The starting design was a 119-residue nanobody (VHH) against a bacterial protein annotated as DNA mismatch repair protein MutT.

Target sequence: MPQGEAIVAVLLRADRLLVVRRGPTIARPGYWQPLSGRVEPGETQREALLREVREEVGLTVVPLAKVWESETDDGRFRLHWWTARADDGEVVPDPVEVAEARWITPAEFPALDPIFEGDLEFFDRILPSL

Starting nanobody: ELQLVESGGGLVQAGGSLTVSCAASGFAVSDNIMGWSRQAPGKERELVAAISPEGITAYADTVKGRFTISRDNAKNTLYLQMNSLKPEDTAMYYCAKYDYHGRIKKVYWGQGTQVTVSG

Modelled complex:
């Protein structure tokens, strides 16, 4: 059973979404992902989404919808996938946790290396149906 | 029992230096991703420095070149050496242990030590 809840932020700008490359000091360094973060005690999923996005990439966004659930590879966290619209604001990556931020088309995601394999189902099946 | 106890804060003049310390118990500092965050009144907490078990460090741009994170594995203690201090460095400084389950982190915080930079 999952021991916690986390969000995955699908931040949309036109036909692109934001992905980040994890920094060198944190776990799974160098992995590409949409932003994710734990839902903290007392937070709603929307609140966690807004907090993580502001903390990691300095954006203020409009949450749109929860579109998918998955689990982390170890089954410890339930991942709640949320779309959100990002305006034209400047991305300011957290220099400690985020090595790089990139606006990609969905078709570009599988070519990034390394990635979390479980995220491929979102890009292959879920995102096209939205 | 996991504990993080910060010390060494105080009042310092602009341009001065200060080292804050974090004594850890219940886990090995050397085996974990550790960091320092700070929170000024009315502002959100921000991560200023981190060190990995392999000794790789990273710094916020606002402190890069002025602050140095380090550890003493024999004393199980984390340090933040702060040089060329500015009034905007005034904040409560928190030691943090980062516990990862894959890509999802849980952060354990100390109680903090106050650093006040005057002038």
């Amino acid at each position: 059973m999952p021991q916690g809840e986390a969000i995955v932020a699908v931040l949309l700008r036109a036909d692109r979404l934001l992905v980040v490359r994890r920094g060198p000091t944190i776990a799974r360094p160098g992995y590409w992902q949409p932003l994710s973060g734990r839902v903290e005690p007392g937070e709603t999923q929307r609140e966690a989404l807004l907090r993580e996005v502001r903390e990691e990439v300095g954006l203020t966004v409009v949450p749109l919808a929860k579109v998918w659930e998955s689990e982390t590879d170890d089954g410890r966290f339930r991942l709640h996938w949320w779309t959100a619209r990002a305006d034209d604001g400047e991305v300011v990556p957290d220099p400690v946790e985020v090595a790089e931020a990139r606006w990609i088309t969905p078709a570009e995601f599988p070519a990034l290396d390394p990635i979390f394999e479980g995220d491929l189902e979102f890009f292959d099946r879920i995102l096209p149906s939205l | 029992e996991l504990q993080l106890v910060e010390s060494g804060g105080g009042l310092v003049q602009a341009g001065g230096s200060l080292t804050v310390s974090c004594a850890a118990s219940g886990f090995a500092v050397s085996d974990n991703i550790m960091g320092w965050s700070r929170q000024a009144p009315g502002k959100e907490r921000e991560l200023v420095a981190a060190i990995s078990p392999e000794g790789i460090t990273a710094y916020a741009d606002t402190v890069k070149g002025r602050f140095t994170i380090s550890r003493d594995n024999a004393k199980n203690t984390l340090y933040l050496q702060m040089n060329s201090l500015k009034p905007e460095d005034t904040a409560m400084y928190y030691c943090a242990k980062y516990d990862y389950h894959g890509r999802i982190k849980k952060v354990y915080w100390g109680q903090g030590t106050q650093v006040t930079v005057s002038g």

All structures here were computed models, and the binding outcomes are predictions drawn from them, not measurements. Numbering runs sequentially along each chain rather than by an antibody scheme.

The nanobody's CDR2 lay against the target loop bearing P24 and T25, while its I33 and Y100 met target I26. In CDR3, R103 and K105 formed salt bridges with acidic target residues, and H101 and I104 rested on target F77. From the framework, L47 covered target V96 and E97, and E44 paired with target R54. Each candidate was made from the incumbent, the best design so far, and compared with it.

## Candidate 1: position 52

The substitution was S to N at position 52, where the CDR2 serine rested on target T25. It left predicted affinity about as it was. The asparagine added a hydrogen bond to the backbone of target P24, but this brought no clear advantage and serine stayed.

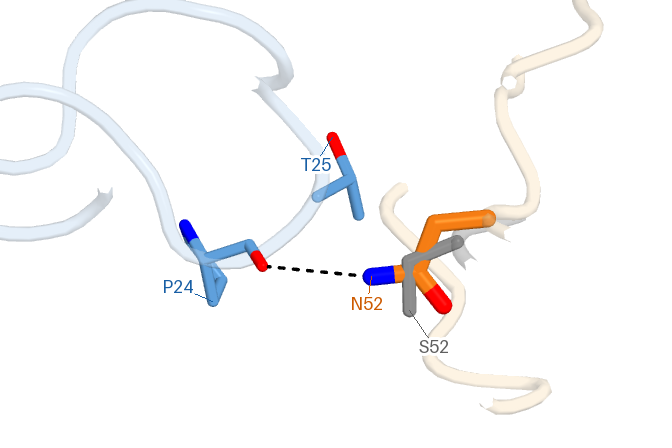
S to N at position 52, with the old side chain in gray, the new one in orange, and target P24 and T25 in blue. Here and below, any dashes link polar atoms that lie close in one sampled model; the text follows the consensus of the predictions, so the two can differ.

## Candidate 2: positions 56, 59 and 101

This candidate combined I to L at position 56, Y to F at 59 and H to W at 101. The isoleucine touched target P24, the tyrosine grazed target P95 and V96, and the histidine lay on target R76 and F77, hydrogen-bonding to the former. Binding-wise, the variant was predicted to be essentially unchanged, and it was not kept. Tryptophan preserved the packing without the hydrogen bond, while leucine only brushed the target loop.

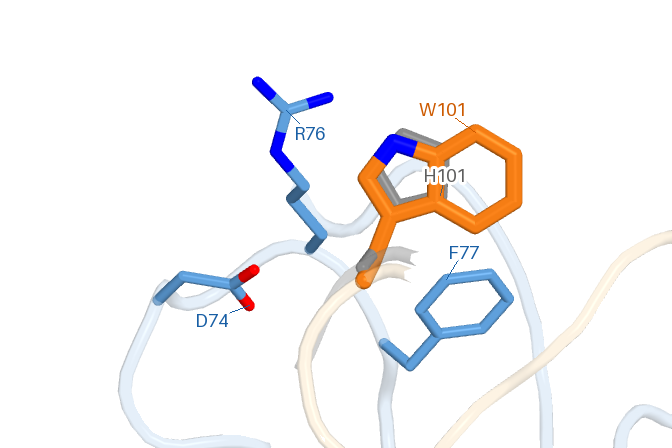
H to W at position 101, with target D74, R76 and F77.

## Candidate 3: positions 56, 57 and 103

I to A at position 56 came with T to N at 57 and R to F at 103. Binder I56 touched target P24 and binder T57 skimmed target T25. R103 had a salt bridge to target D119, contact with F116 and a backbone hydrogen bond to R22. The set was predicted to strongly disfavor complex formation. No reliable binding arrangement emerged. Losing the salt bridge was a plausible cause, though not separable from the other changes.

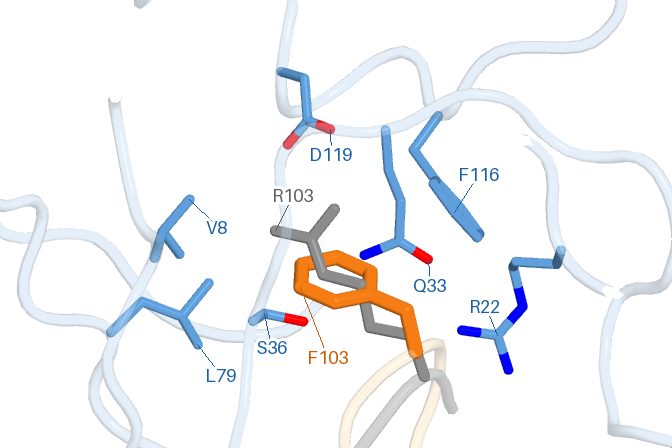
R to F at position 103, with target residues including R22, F116 and D119.

## Candidate 4: position 101

H to Y at position 101 replaced the CDR3 histidine that hydrogen-bonded to target R76 and lay against it and F77. This left the nanobody a stronger predicted binder, and it became the incumbent. Tyrosine kept both packing partners without the hydrogen bond. Its ring may fit the arginine and phenylalanine surfaces better than the smaller histidine. Size alone seemed insufficient, since tryptophan had brought no gain, albeit alongside other substitutions.

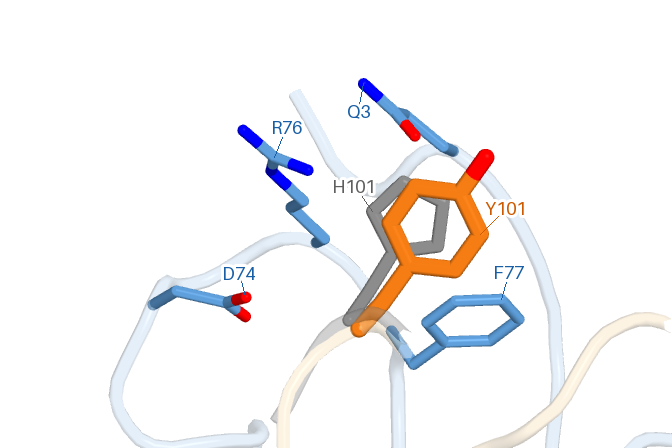
H to Y at position 101, beside target Q3, D74, R76 and F77.

## Candidate 5: position 52

S to N at position 52 was tried with Y101 in place, the serine still touching target T25. Predicted affinity stayed much the same, and the incumbent remained. In this model the asparagine simply took over the T25 contact, with no hydrogen bond.

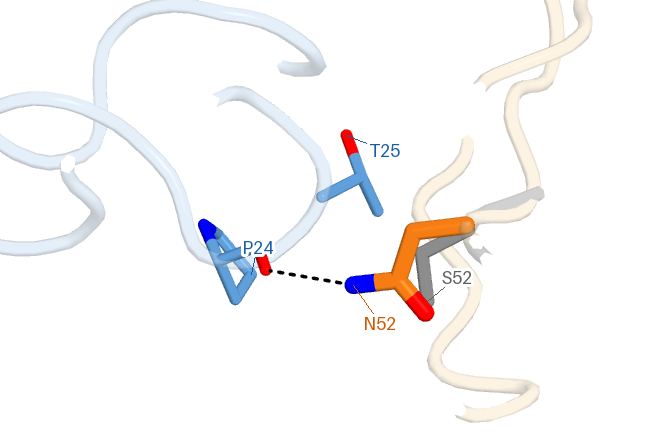
S to N at position 52, beside target P24 and T25.

## Candidate 6: position 102

G to W at position 102 replaced a CDR3 glycine that made only faint contact with target R22, A27, R28 and D74. In modeled binding, the variant was impaired. The tryptophan lay against target R28, D73 and F116 and hydrogen-bonded to D73, so the contacts did not explain the loss. The loop may have needed glycine's backbone freedom.

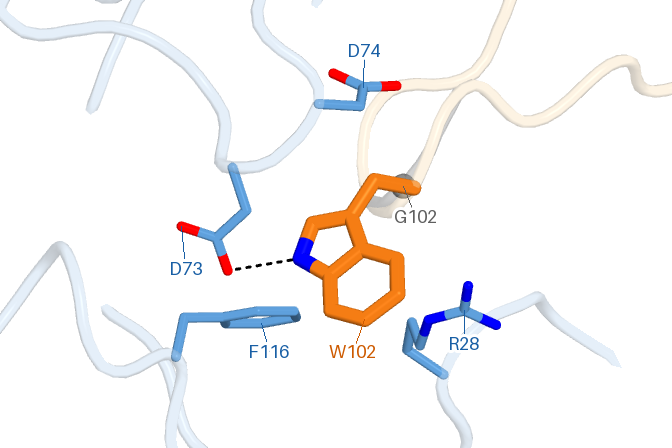
G to W at position 102, with target R28, D73, D74 and F116.

## Candidate 7: positions 98, 100 and 104

CDR3 received Y to N at position 98, Y to Q at 100 and I to D at 104. Y98 grazed target E97, Y100 covered target I26 and A27, and I104 sat against target A6, R38 and F77. These substitutions were expected to disfavor the complex heavily. The variant could not be placed with confidence. Putting a charge into a partly nonpolar site and removing two aromatic rings could each have contributed.

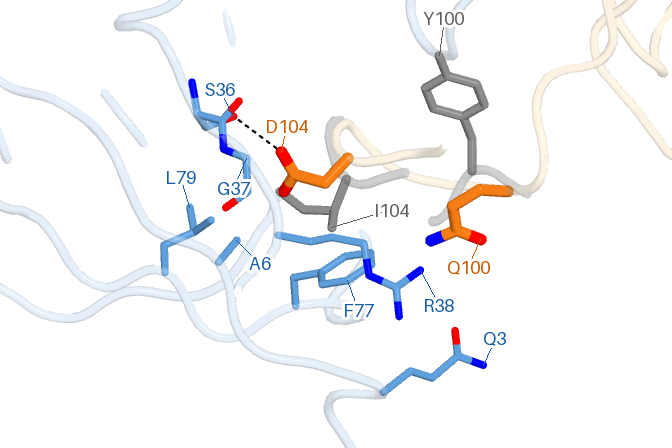
I to D at position 104 and Y to Q at 100, with target residues including A6, R38, F77 and L79.

## Candidate 8: positions 50, 58 and 106

This candidate carried A to L at position 50, A to R at 58 and K to T at 106. A50 scarcely reached target T25 and V96, A58 touched target V96, and K106 lay along target R38. The result was a stronger binder by prediction, and all three substitutions were carried forward. L50 now rested on target T25 and V96, R58 spanned target P24, T25 and V96, and T106 made only light contact. The longer CDR2 side chains probably filled space between two target loops, and removing a positive charge near target R38 may also have helped.

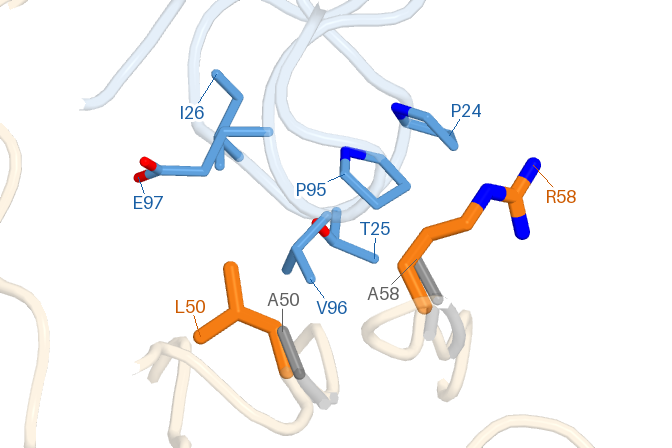
A to R at position 58 and A to L at 50, with target P24 to I26 and P95 to E97.

## Candidate 9: positions 50, 58 and 103

L to A at position 50 and R to V at 58 altered the pair spanning target T25 and V96, while R to F at 103 replaced the partner of target D119. Together they greatly weakened predicted affinity. There was no dependable model of the contacts, but both CDR2 bulk and a CDR3 charge had been removed, and either could have mattered.

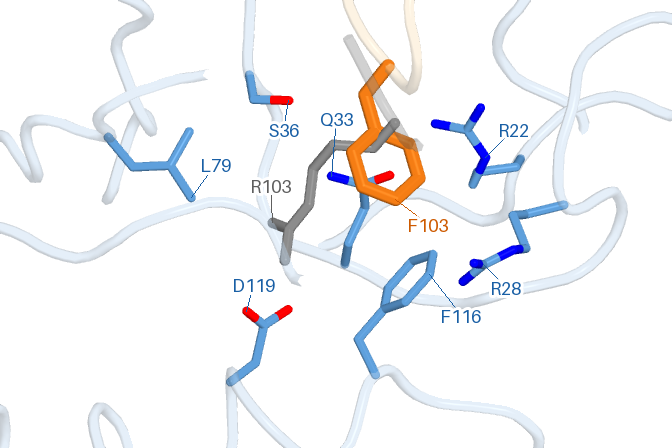
R to F at position 103, with target residues including R22, R28, F116 and D119.

## Candidate 10: positions 56, 59 and 106

The substitutions were I to Q at position 56, Y to I at 59 and T to E at 106. I56 lay on target P24 and T25, Y59 brushed target P95 and V96, and T106 brushed target R38 and F77. Binding-wise, the variant was predicted to be impaired. E106 gained a salt bridge to target R38, but Q56 hardly reached the loop and binder S52 lost its packing on target T25. Looser CDR2 contact may have outweighed the new charge pair.

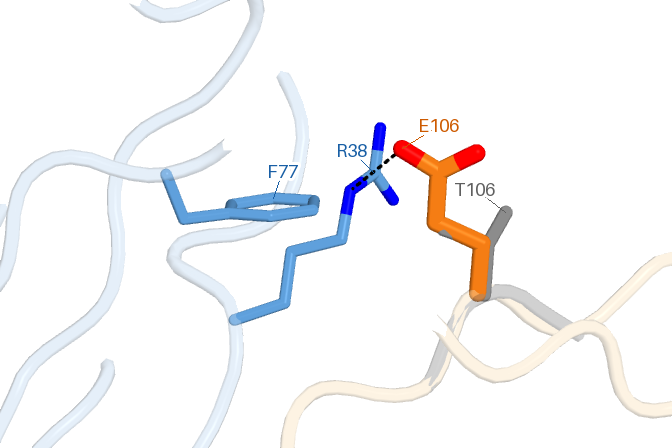
T to E at position 106, beside target R38 and F77.

## Candidate 11: position 103

R to V at position 103 changed only the arginine that engaged target R22, F116 and D119. By the prediction, it likely disfavored complex formation. Valine touched target R22, R28 and F116, but the salt bridge and backbone hydrogen bond were gone. Nonpolar contact apparently could not replace them.

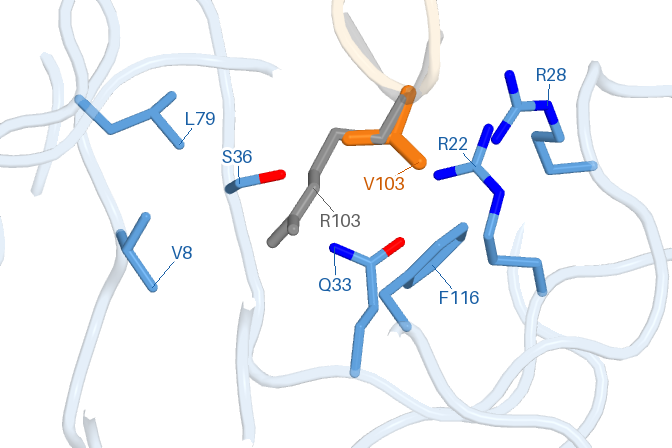
R to V at position 103, with target residues including R22, R28 and F116.

## Candidate 12: position 105

K to T at position 105 replaced the CDR3 lysine salt-bridged to target E97. It left the nanobody a far weaker predicted binder, with no trustworthy placement on the target. Threonine is short and uncharged, which suggested that reaching this acidic site with a positive charge helped anchor the interface.

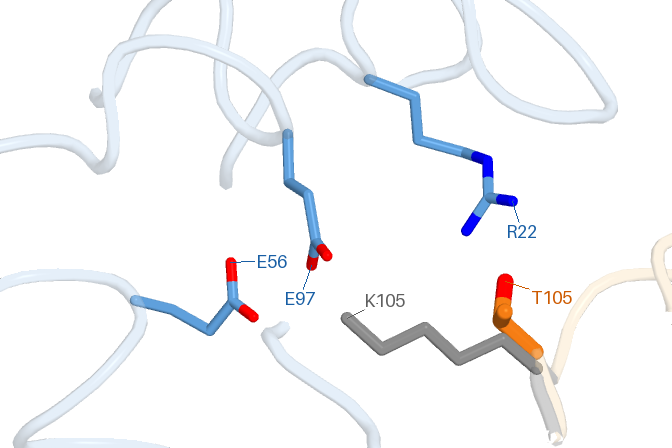
K to T at position 105, with target R22, E56 and E97.

## Candidate 13: position 58

R to V at position 58 shortened the side chain lying across target P24, T25 and V96. This sharply weakened computed affinity. Valine retained only V96. Binder L50 and S52 also came away from target T25, and binder L47 from target E97. The arginine's reach seemed to help seat its neighbors as well.

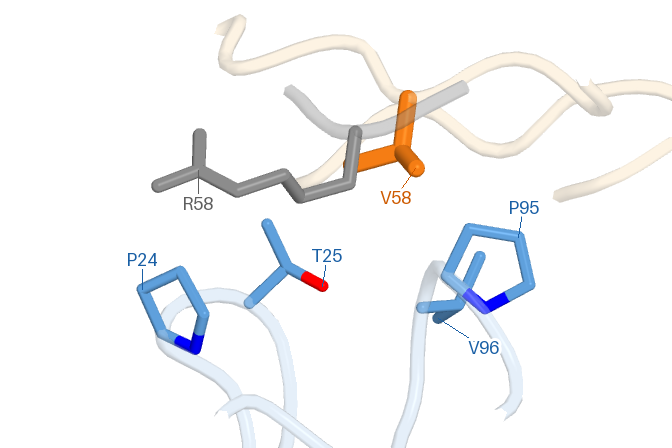
R to V at position 58, with target P24, T25, P95 and V96.

## Candidate 14: position 52

S to N at position 52 again replaced the serine on target T25, now with L50 and R58 nearby. In predicted binding, the variant was improved, and it became the incumbent. Asparagine kept the T25 contact and hydrogen-bonded to the backbone of target P24. That bond had also appeared in candidate 1 without benefit, so its value may have depended on L50 and R58 steadying the loop.

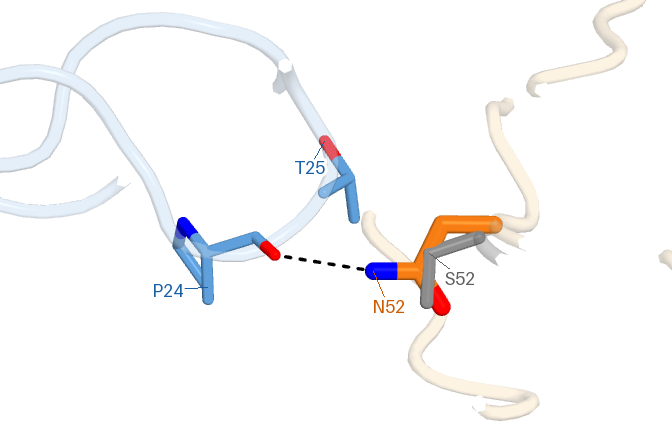
S to N at position 52, next to target P24 and T25.

## Candidate 15: positions 50, 103 and 104

L to A at position 50 was joined by R to D at 103 and I to R at 104. L50 touched target T25 and V96, R103 paired with target D119, and I104 nestled among target A6, R38, F77 and L79. The combination was predicted to disfavor the complex severely, and no credible arrangement was found. Repulsion may have contributed, since the earlier geometry would put an acid near target D119 and an arginine near target R38.

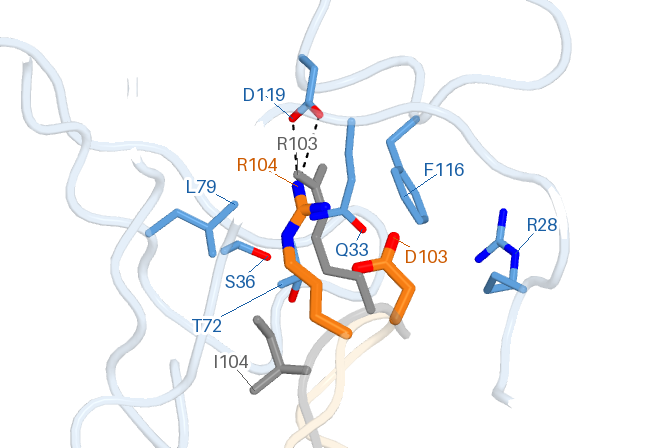
I to R at position 104 and R to D at 103, with target residues including L79, F116 and D119.

## Candidate 16: positions 50, 52 and 58

L to A at position 50, N to S at 52 and R to A at 58 restored the starting CDR2, replacing residues that together held target P24, T25 and V96. This left a much weaker binder in the prediction. A58 still touched target T25 and V96, but A50 scarcely did, and the hydrogen bond to target P24 disappeared. Binder E44 also sat near the like-charged target E55. The result suggested that the three larger side chains mattered as a group.

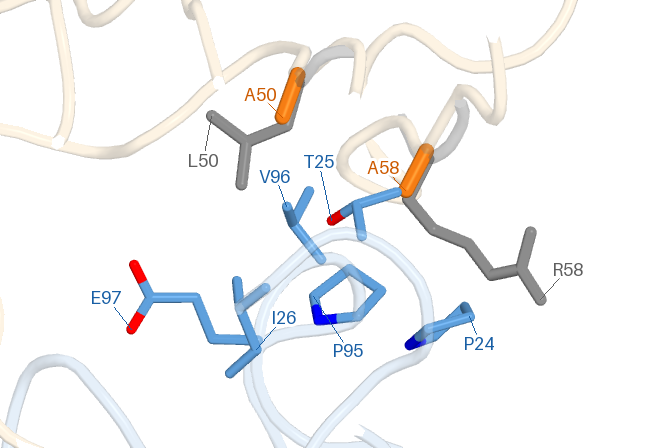
R to A at position 58 and L to A at 50, with target P24 to I26 and P95 to E97.

## Candidate 17: positions 50, 57 and 100

This candidate had L to E at position 50, T to L at 57 and Y to F at 100. L50 rested on target T25 and V96, T57 skimmed target T25, and Y100 covered target I26 and A27. Predicted affinity fell steeply. The nanobody shifted, leaving E50 and L57 without stable contacts and F100 just grazing target A27. Binder I33, E44 and L47 lost interactions too. A carboxylate facing the nonpolar target V96 was a plausible trigger, though it was not tested alone.

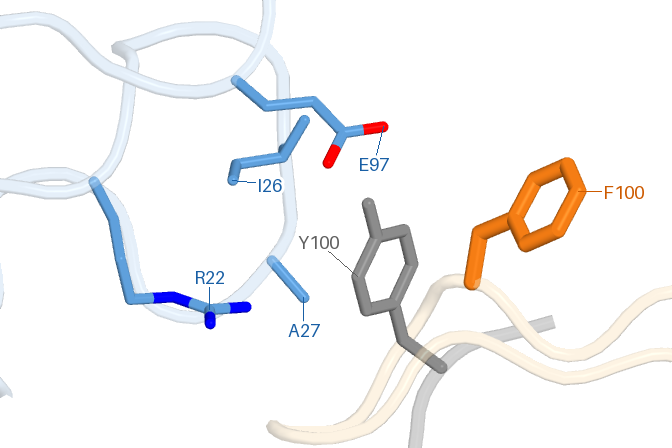
Y to F at position 100, with target R22, I26, A27 and E97.

## Candidate 18: positions 50, 52 and 59

L to F at position 50 came with N to F at 52 and Y to S at 59. L50 and N52 shared target T25, N52 bonded to the backbone of target P24, and Y59 brushed target P95 and V96. Binding-wise, the variant was predicted to be badly impaired. Its placement was too uncertain to read contacts from. Two phenyl rings may have crowded the loop, and phenylalanine could not supply asparagine's hydrogen bond.

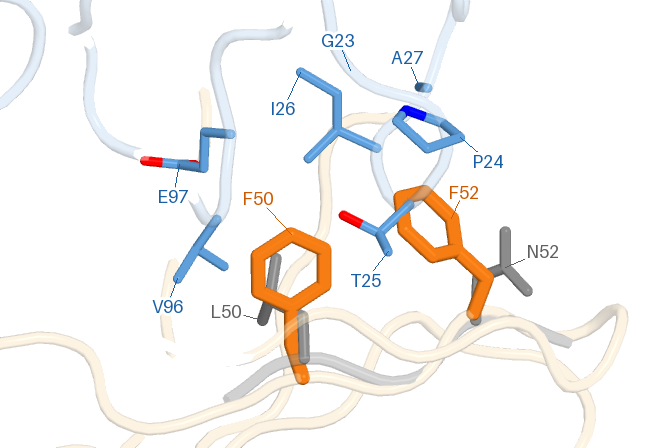
L to F at position 50 and N to F at 52, laid onto the incumbent's pose, with target G23 to A27, V96 and E97.

## The resulting design

The best design overall was candidate 14, predicted to bind far better than the start and with a confidently modeled interface. It carried L50, N52, R58, Y101 and T106.

Final nanobody: ELQLVESGGGLVQAGGSLTVSCAASGFAVSDNIMGWSRQAPGKERELVALINPEGITRYADTVKGRFTISRDNAKNTLYLQMNSLKPEDTAMYYCAKYDYYGRIKTVYWGQGTQVTVSG

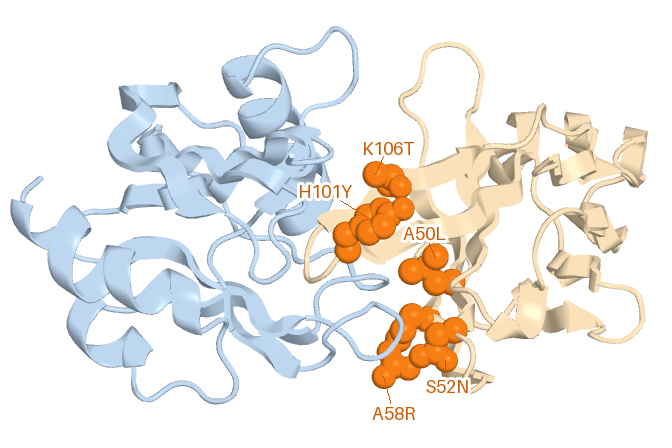
The whole final complex, with the target in pale blue, the binder in pale orange and side chains that differ from the start as orange spheres.

## What this target wants from a binder

The predictions favored a CDR2 that spanned the target's P24–T25 and V96 loops, with a medium-sized nonpolar leucine at binder position 50 and a long arginine at 58. Asparagine at 52, bonding to the target backbone, helped only in the design that already had those two.

In CDR3, they favored arginine at 103 for target D119, lysine at 105 for target E97, tyrosine at 101 against target R76 and F77, and glycine over tryptophan at 102. Binder I56, Y100 and I104 supplied nonpolar packing, although they, like T106, were never tested alone.

The models argued against shortening position 58 or removing the positive charge at 103 or 105. Less directly, they argued against charges at 50 or 104 and paired aromatic rings at 50 and 52. An added hydrogen bond or salt bridge did not by itself guarantee better predicted binding.